# Designing a minibinder against TusD

The target was the sulfurtransferase complex subunit TusD from Gammaproteobacteria.

Target sequence: MIFTIVVHAPPYSSEAAGTALRFAEAVLRGGHEIYRIFFFADGVHNANRLTVVSRDEVNLQDRWRELIGKHGLDGTVCVSSAINRGIVDAEQAERHELDGSSMHPEFEIGGLGLLIDASLNSDRTVSFG

Starting binder sequence: GDPTVKINDKDGNLTVTLPPGMVMAYNKKKRTLTASYDGESATKPVPKGKKLPIIVYEPSDKPFKIKDKDGNEIEVDNALVSVNLVELTVN

In silico complex, binder last:
């Protein structure tokens, strides 16, 4: 079965993003496929590489980066949600004359059209927020 | 967050509102699917016979289960997920 995972909760303030990650791990452990993980709204904060957590806390952004990199997944960050939340890759940082990038390079910037594409190419689209 | 997913079906023109305000709209005449959020939108054509089941999961105190490819249940621990199922079916 092919899944697309949508994340619209930040890596803090609730358990939703952490649950989305555990769902993604369970999908892959179950022998299913992930077509795309699409981060939008406050979910774009899951792609932030400039994060420090308390020693007793899990850095969820690092966990996302590791999962996406390890399995060669398509982790897409919604461009319209990301820029106004300070989540930018190197290209967007240069384009907008910002002092640096904030997004883990394992993620890709993309638009809402990639969510539609993912929904059309998946058996299920599952949203966490 | 309020997990409210709203479906409006008017003569096969479907509109689904997903938290936190994403709108997915199927136009029957054009056979297109549009996703809109915060003033931005994108539209793509939809192949005939496509089904788009959208499942909204929210934090809850109950774990949920998926089946692996062999039919065995895998429990997703976290206790903090509720399930709202939305199916956007386009024929």
């Amino acid at each position: 079965m092919i899944f697309t995972i949508v994340v619209h909760a930040p890596p803090y303030s609730s358990e939703a993003a952490g649950t989305a990650l555990r769902f993604a791990e369970a999908v892959l452990r179950g022998g299913h496929e992930i077509y795309r993980i699409f981060f939008f709204a406050d979910g774009v904060h899951n792609a932030n590489r400039l994060t420090v957590v308390s020693r007793d806390e899990v850095n969820l952004q690092d966990r996302w980066r590791e999962l996406i990199g390890k399995h060669g997944l398509d982790g897409t960050v919604c461009v319209s949600s990301a820029i106004n939340r300070g989540i930018v890759d190197a290209e967007q940082a240069e384009r907008h004359e910002l002092d640096g990038s904030s997004m883990h390079p394992e993620f890709e910037i993309g638009g809402l059209g990639l969510l539609i594409d993912a929904s059309l190419n998946s058996d299920r689209t599952v949203s966490f927020g | 967050g309020d997990p409210t997913v709203k479906i409006n079906d008017k003569d096969g023109n479907l509109t689904v509102t997903l938290p936190p305000g994403m709108v997915m709209a199927y136009n029957k005449k054009k056979r297109t699917l549009t996703a809109s959020y915060d003033g931005e939108s994108a539209t793509k054509p939809v192949p005939k016979g496509k089904k788009l089941p959208i499942i909204v999961y929210e934090p809850s105190d109950k774990p949920f289960k998926i089946k692996d490819k062999d039919g065995n249940e895998i429990e997703v621990d976290n206790a903090l997920v509720s399930v709202n199922l939305v199916e956007l079916t386009v024929n």

All structures were modeled, and every effect on binding is a prediction drawn from them, not a measurement.

## Round 1: E40P

E40P was predicted to diminish binding sharply. The binder's Glu40 had rested against target Ser80, but the variant yielded no reliable bound arrangement. Position 40 lies in a strand, which proline, with its rigid ring and missing backbone NH, may have distorted.

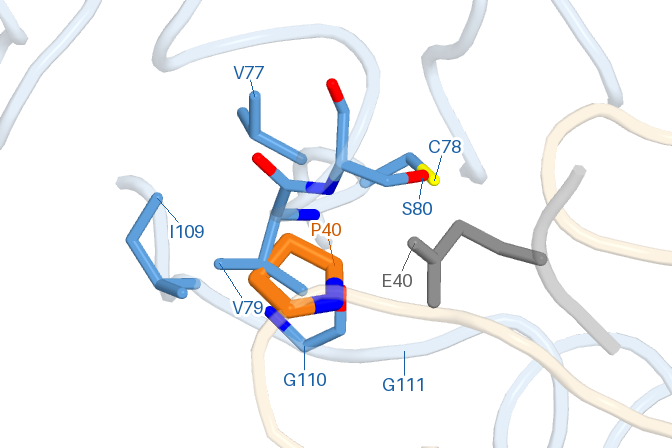
E40P overlaid on the earlier pose near target Ser80, with the old side chain gray, the new one orange and target residues blue. Each close-up shows one of several predicted models, with close polar atoms joined by dashes; some don't hold up in repeat predictions, and the text doesn't count them.

## Round 2: A42I + E58L + F64W + K67R

Computed binding went down with A42I + E58L + F64W + K67R. The binder's Ile42 reached target Gly113 as well as Leu112, Trp64 and Arg67 kept their predecessors' contacts, and Leu58 made no lasting one. Packing on target His8, Ser80 and Leu120 was lost elsewhere, perhaps outweighing gains at Leu115 and Arg124.

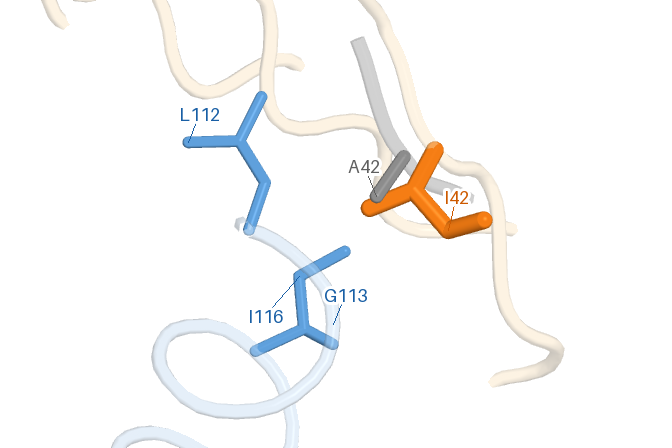
A42I beside target Leu112, Gly113 and Ile116.

## Round 3: N78S

N78S left predicted affinity essentially unchanged. The binder's loop residue Asn78 had only grazed target Thr19 and Arg22, and serine still brushed Thr19, so there was probably little to lose. The starting design remained the running best.

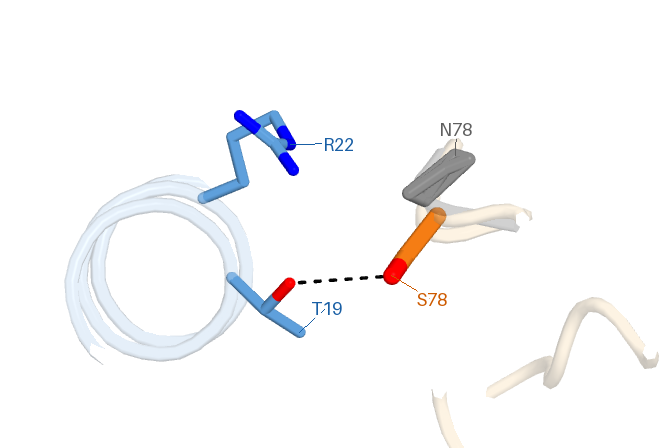
N78S near target Thr19 and Arg22.

## Round 4: P53I + L80H

Predicted affinity increased with P53I + L80H, and both were carried forward. The binder's Ile53 kept the backbone hydrogen bond to target Thr125 and added packing on Arg124, while His80 gave up a faint touch on Thr19. Isoleucine suits strands and can lie along arginine's hydrocarbon stem, making it the likelier contributor, though it was not tested alone.

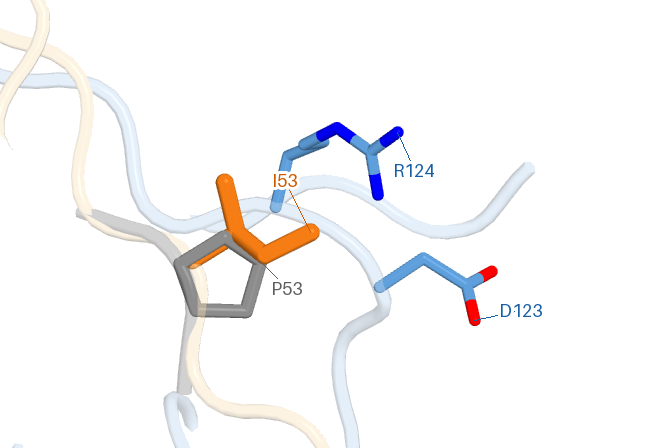
P53I beside target Asp123 and Arg124.

## Round 5: T4K + A42Q + H80L + V90L

T4K + A42Q + H80L + V90L was predicted to boost binding and became the running best. The binder's Gln42 retained alanine's contact with target Leu112, then reached Gly113 and hydrogen-bonded to its backbone, which glycine leaves accessible. That plausibly helped, although the substitutions were not separated. Lys4 and the restored Leu80 had no consistent target contact, and Leu90 only skimmed target Leu120.

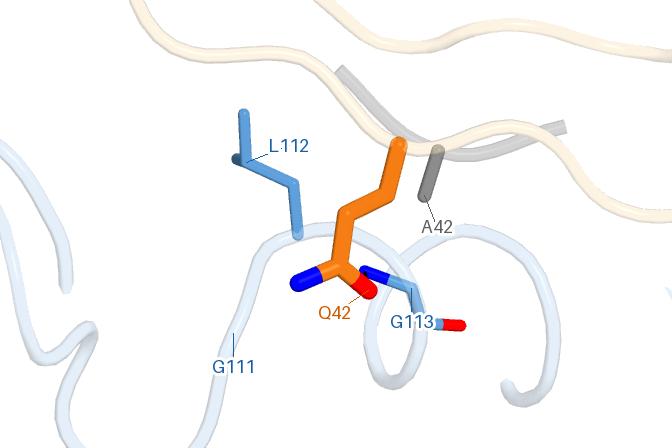
A42Q against target Gly111, Leu112 and Gly113.

## Round 6: N78H + A79V

With N78H + A79V, computed binding went down. In the running best, binder Asn78 now packed on target Arg22 and made a backbone hydrogen bond to it, while Ala79 grazed Thr19. Neither replacement held a contact, suggesting that this loop accommodated bulkier residues poorly.

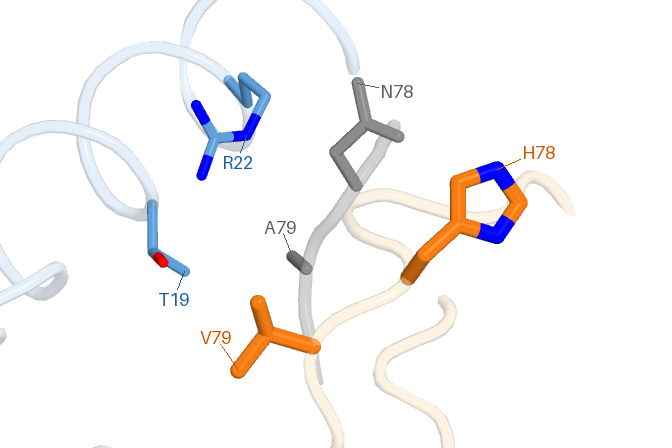
N78H and A79V near target Thr19 and Arg22.

## Round 7: P19H + Q42T + K50M + D68Q

P19H + Q42T + K50M + D68Q brought a large decrease in predicted affinity. The binder's Thr42 and Met50 still packed but lost the hydrogen bonds to the backbone of target Gly113 and Leu120, respectively. Threonine was probably too short, and methionine lacks a side-chain donor. Binder His19 took over packing on target His8 and Phe40 from its neighbor Pro20, while Gln68 stayed on target Gly30.

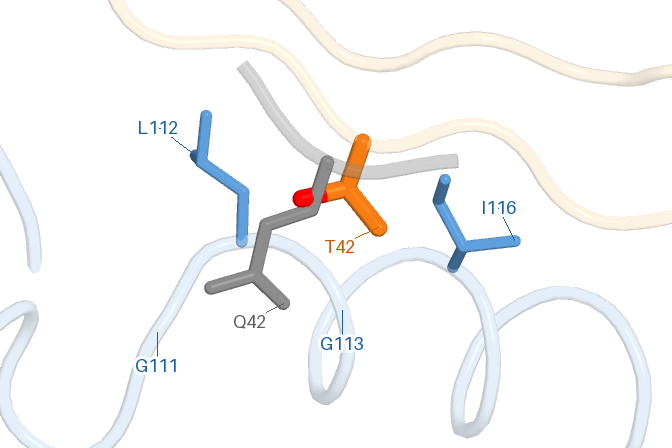
Q42T beside target Gly111, Leu112, Gly113 and Ile116.

## Round 8: P20I + L33V + K44Q + L52Y

Computed binding went down steeply for P20I + L33V + K44Q + L52Y. The binder's Leu52 had nestled against target Ser119 and Leu120; tyrosine left that patch, and neighboring Ile53 lost its hold on target Arg124 and Thr125. The larger ring may have displaced the strand. Binder Val33 and Gln44 stayed on target Ile116, and new contacts from Ile20 to target Ala41 and Gln44 to the Gly113 backbone did not compensate.

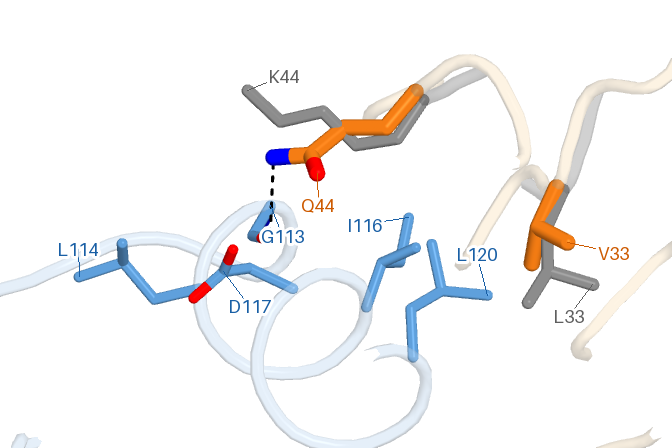
L33V and K44Q around target Gly113, Ile116 and Leu120.

## Round 9: Q42E + I55K

Q42E + I55K was predicted to diminish binding. The binder's Glu42 preserved glutamine's contacts, and Lys55 kept the backbone pairing with target Thr125 and Ser127. However, lysine placed a positive charge beside target Arg124, a possible source of repulsion, and replaced a side chain well suited to covering hydrophobic Val126.

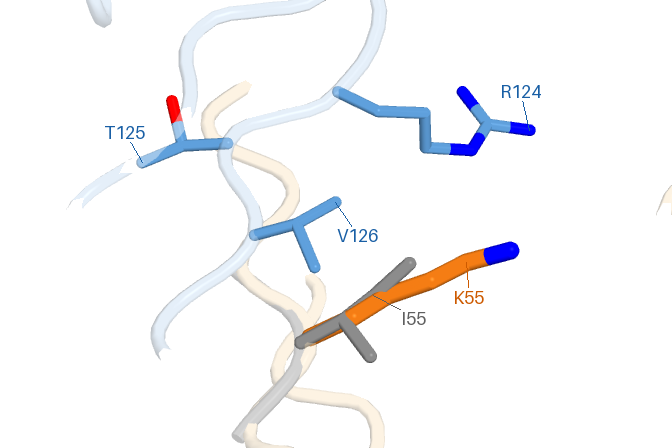
I55K next to target Arg124, Thr125 and Val126.

## Round 10: D77E

Predicted affinity held about level with D77E, which was not kept. Both acids in this binder loop made the same backbone hydrogen bond to target Arg22, so side-chain length apparently mattered little.

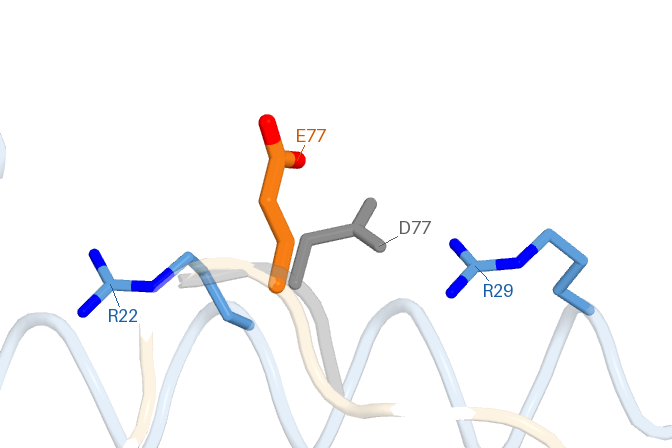
D77E near target Arg22 and Arg29.

## Round 11: V83P

Computed binding went up with V83P, giving a new running best. Neither residue at this binder strand position steadily touched the target, and contacts with target His8 and Arg124 were lost elsewhere. The contacts did not explain the gain.

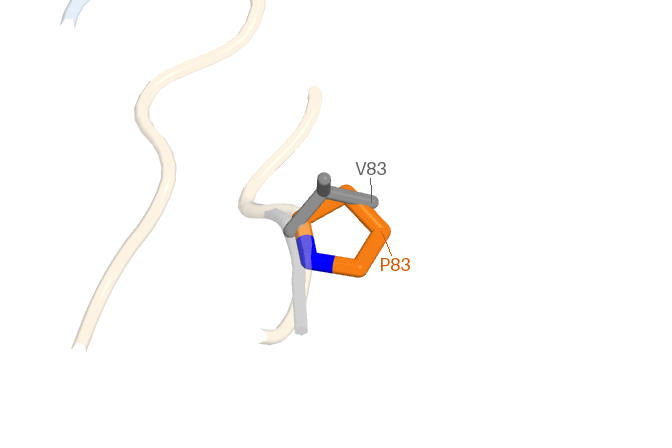
V83P, with no target residue close enough to draw.

## Round 12: S36R + Q42M + K44N + K67R

S36R + Q42M + K44N + K67R was predicted to diminish binding greatly. The binder's Met42 lost both the hydrogen bond to target Gly113 and the packing on Gly111. The shorter Asn44 no longer reached Gly113, and Arg67 lost the backbone hydrogen bond to target His32. Arg36, like serine, merely brushed target Leu112. The losses probably added up.

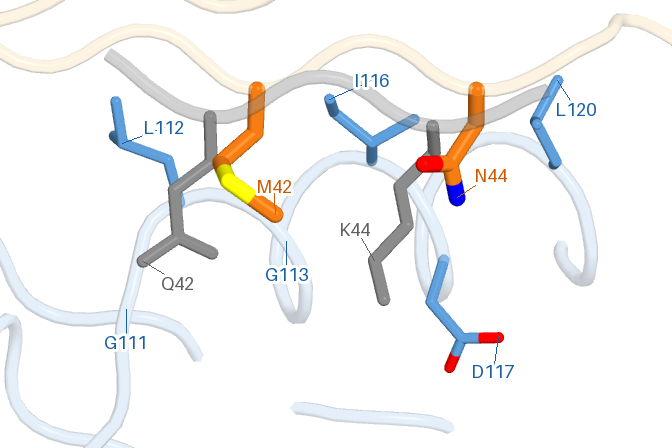
Q42M and K44N along target Gly111, Leu112, Gly113 and Ile116.

## Round 13: Q42A + I55E + V56S + N78A

Predicted affinity decreased sharply with Q42A + I55E + V56S + N78A. The binder's Ala42 retained only target Leu112, Ala78 traded the hydrogen bond to target Arg22 for packing on Thr19, and Ser56 remained marginal. Glu55 formed a salt bridge with target Arg124, but this did not rescue the set. Either charge at 55 had now accompanied a decline, consistent with a hydrophobic preference, though neither was tested alone.

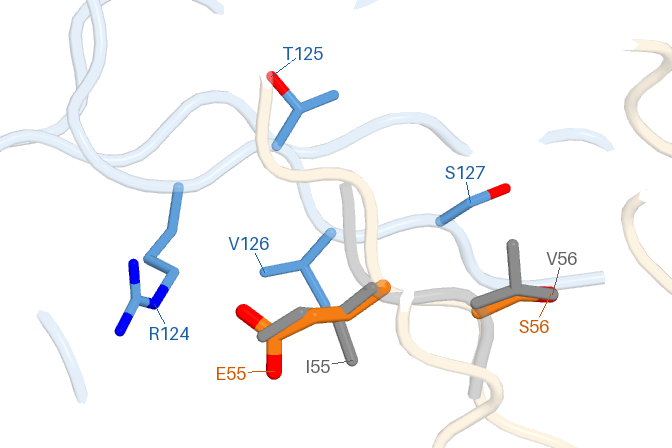
I55E and V56S along the target strand from Arg124 to Ser127.

## Round 14: P20A

P20A decreased predicted affinity. Alanine touched target His8 and Phe40 just as the binder's proline had, so the contacts alone gave no explanation. Proline may have stiffened the loop and fitted those aromatic rings more closely.

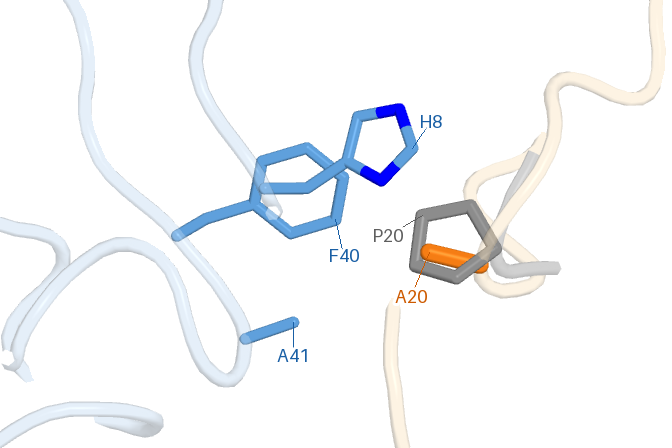
P20A against target His8, Phe40 and Ala41.

## Round 15: E40D + Q42A + N78A + P83V

Computed binding went down with E40D + Q42A + N78A + P83V. The binder's Asp40 gained a hydrogen bond to target Ser80 and packing on Leu112, but Ala42 and Ala78 gave up the hydrogen bonds to target Gly113 and Arg22. Val83, still away from the target, also undid a substitution that had helped on its own.

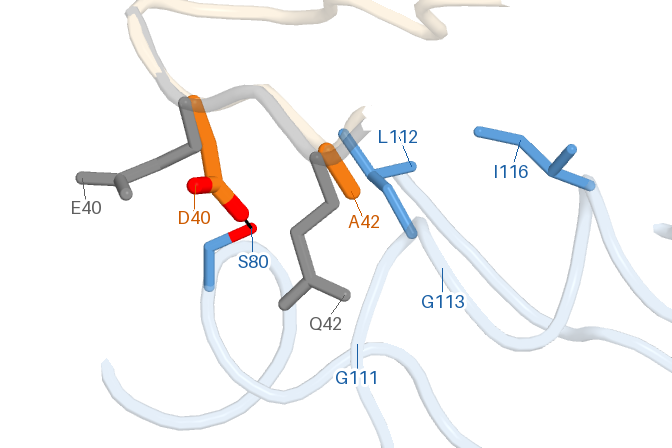
E40D and Q42A near target Ser80, Leu112 and Gly113.

## Round 16: K44L + E73D

K44L + E73D was predicted to diminish binding. The binder's Leu44 kept lysine's packing on target Gly113 and Ile116 and also touched Asp117, while position 73 stayed off the interface. Putting a nonpolar group in place of a positive charge near that acid may have been costly, but the contacts did not settle the cause.

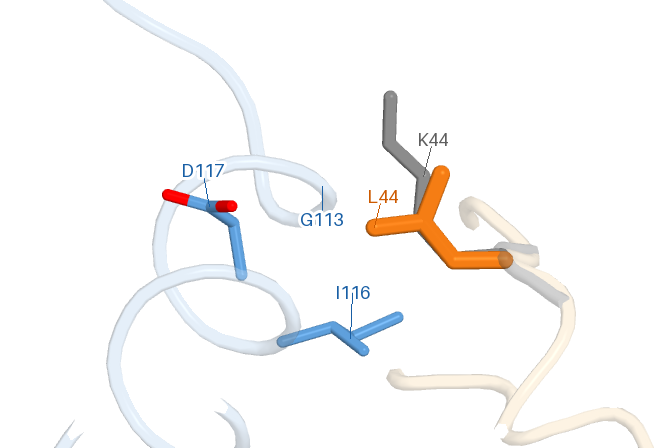
K44L beside target Gly113, Ile116 and Asp117.

## The final design

The best design overall came from round 11 and carried T4K + A42Q + P53I + V83P + V90L. Its predicted affinity was far higher than the starting design's, and its interface was modeled with confidence.

Final binder sequence: GDPKVKINDKDGNLTVTLPPGMVMAYNKKKRTLTASYDGESQTKPVPKGKKLIIIVYEPSDKPFKIKDKDGNEIEVDNALVSPNLVELTLN

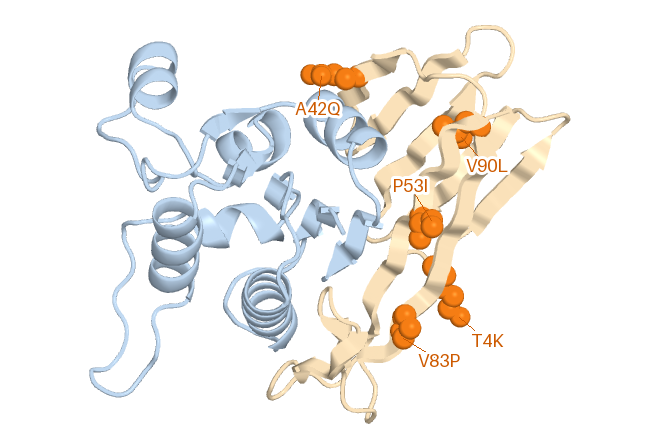
The final complex, with the target pale blue, the binder pale orange and side chains that differ from the start as orange spheres.

## What TusD wants from a binder

The predictions favored a binder strand paired with target Thr125 and Ser127, with hydrophobic Ile53, Ile55 and Tyr57 covering target Arg124, Val126 and Phe128. Nonpolar packing continued on both sides: binder Leu33, Ala35, Val46 and Leu52 met target Ile116 or Leu120, while Phe64 and Ile66 covered target Phe23. Binder Pro20, Met22 and Tyr37 gathered around target Phe40.

Long polar side chains were favored at binder Gln42, Lys44 and Lys50, where they could pack along target Gly113, Ile116 and Leu120, with Gln42 and Lys50 also hydrogen-bonding to the target backbone. Further backbone hydrogen bonds tied binder Lys67 and Lys69 to target His32 and Gly30, and Asp77 and Asn78 to Arg22. Pro83 was preferred despite making no steady contact.

On the binder, the predictions argued against proline at 40 and alanine at 20. Less directly, since these changes came in groups, they disfavored short or nonpolar residues at 42, replacing Lys44 or Lys50, a large aromatic at 52, charge at 55 and extra bulk at 78 and 79.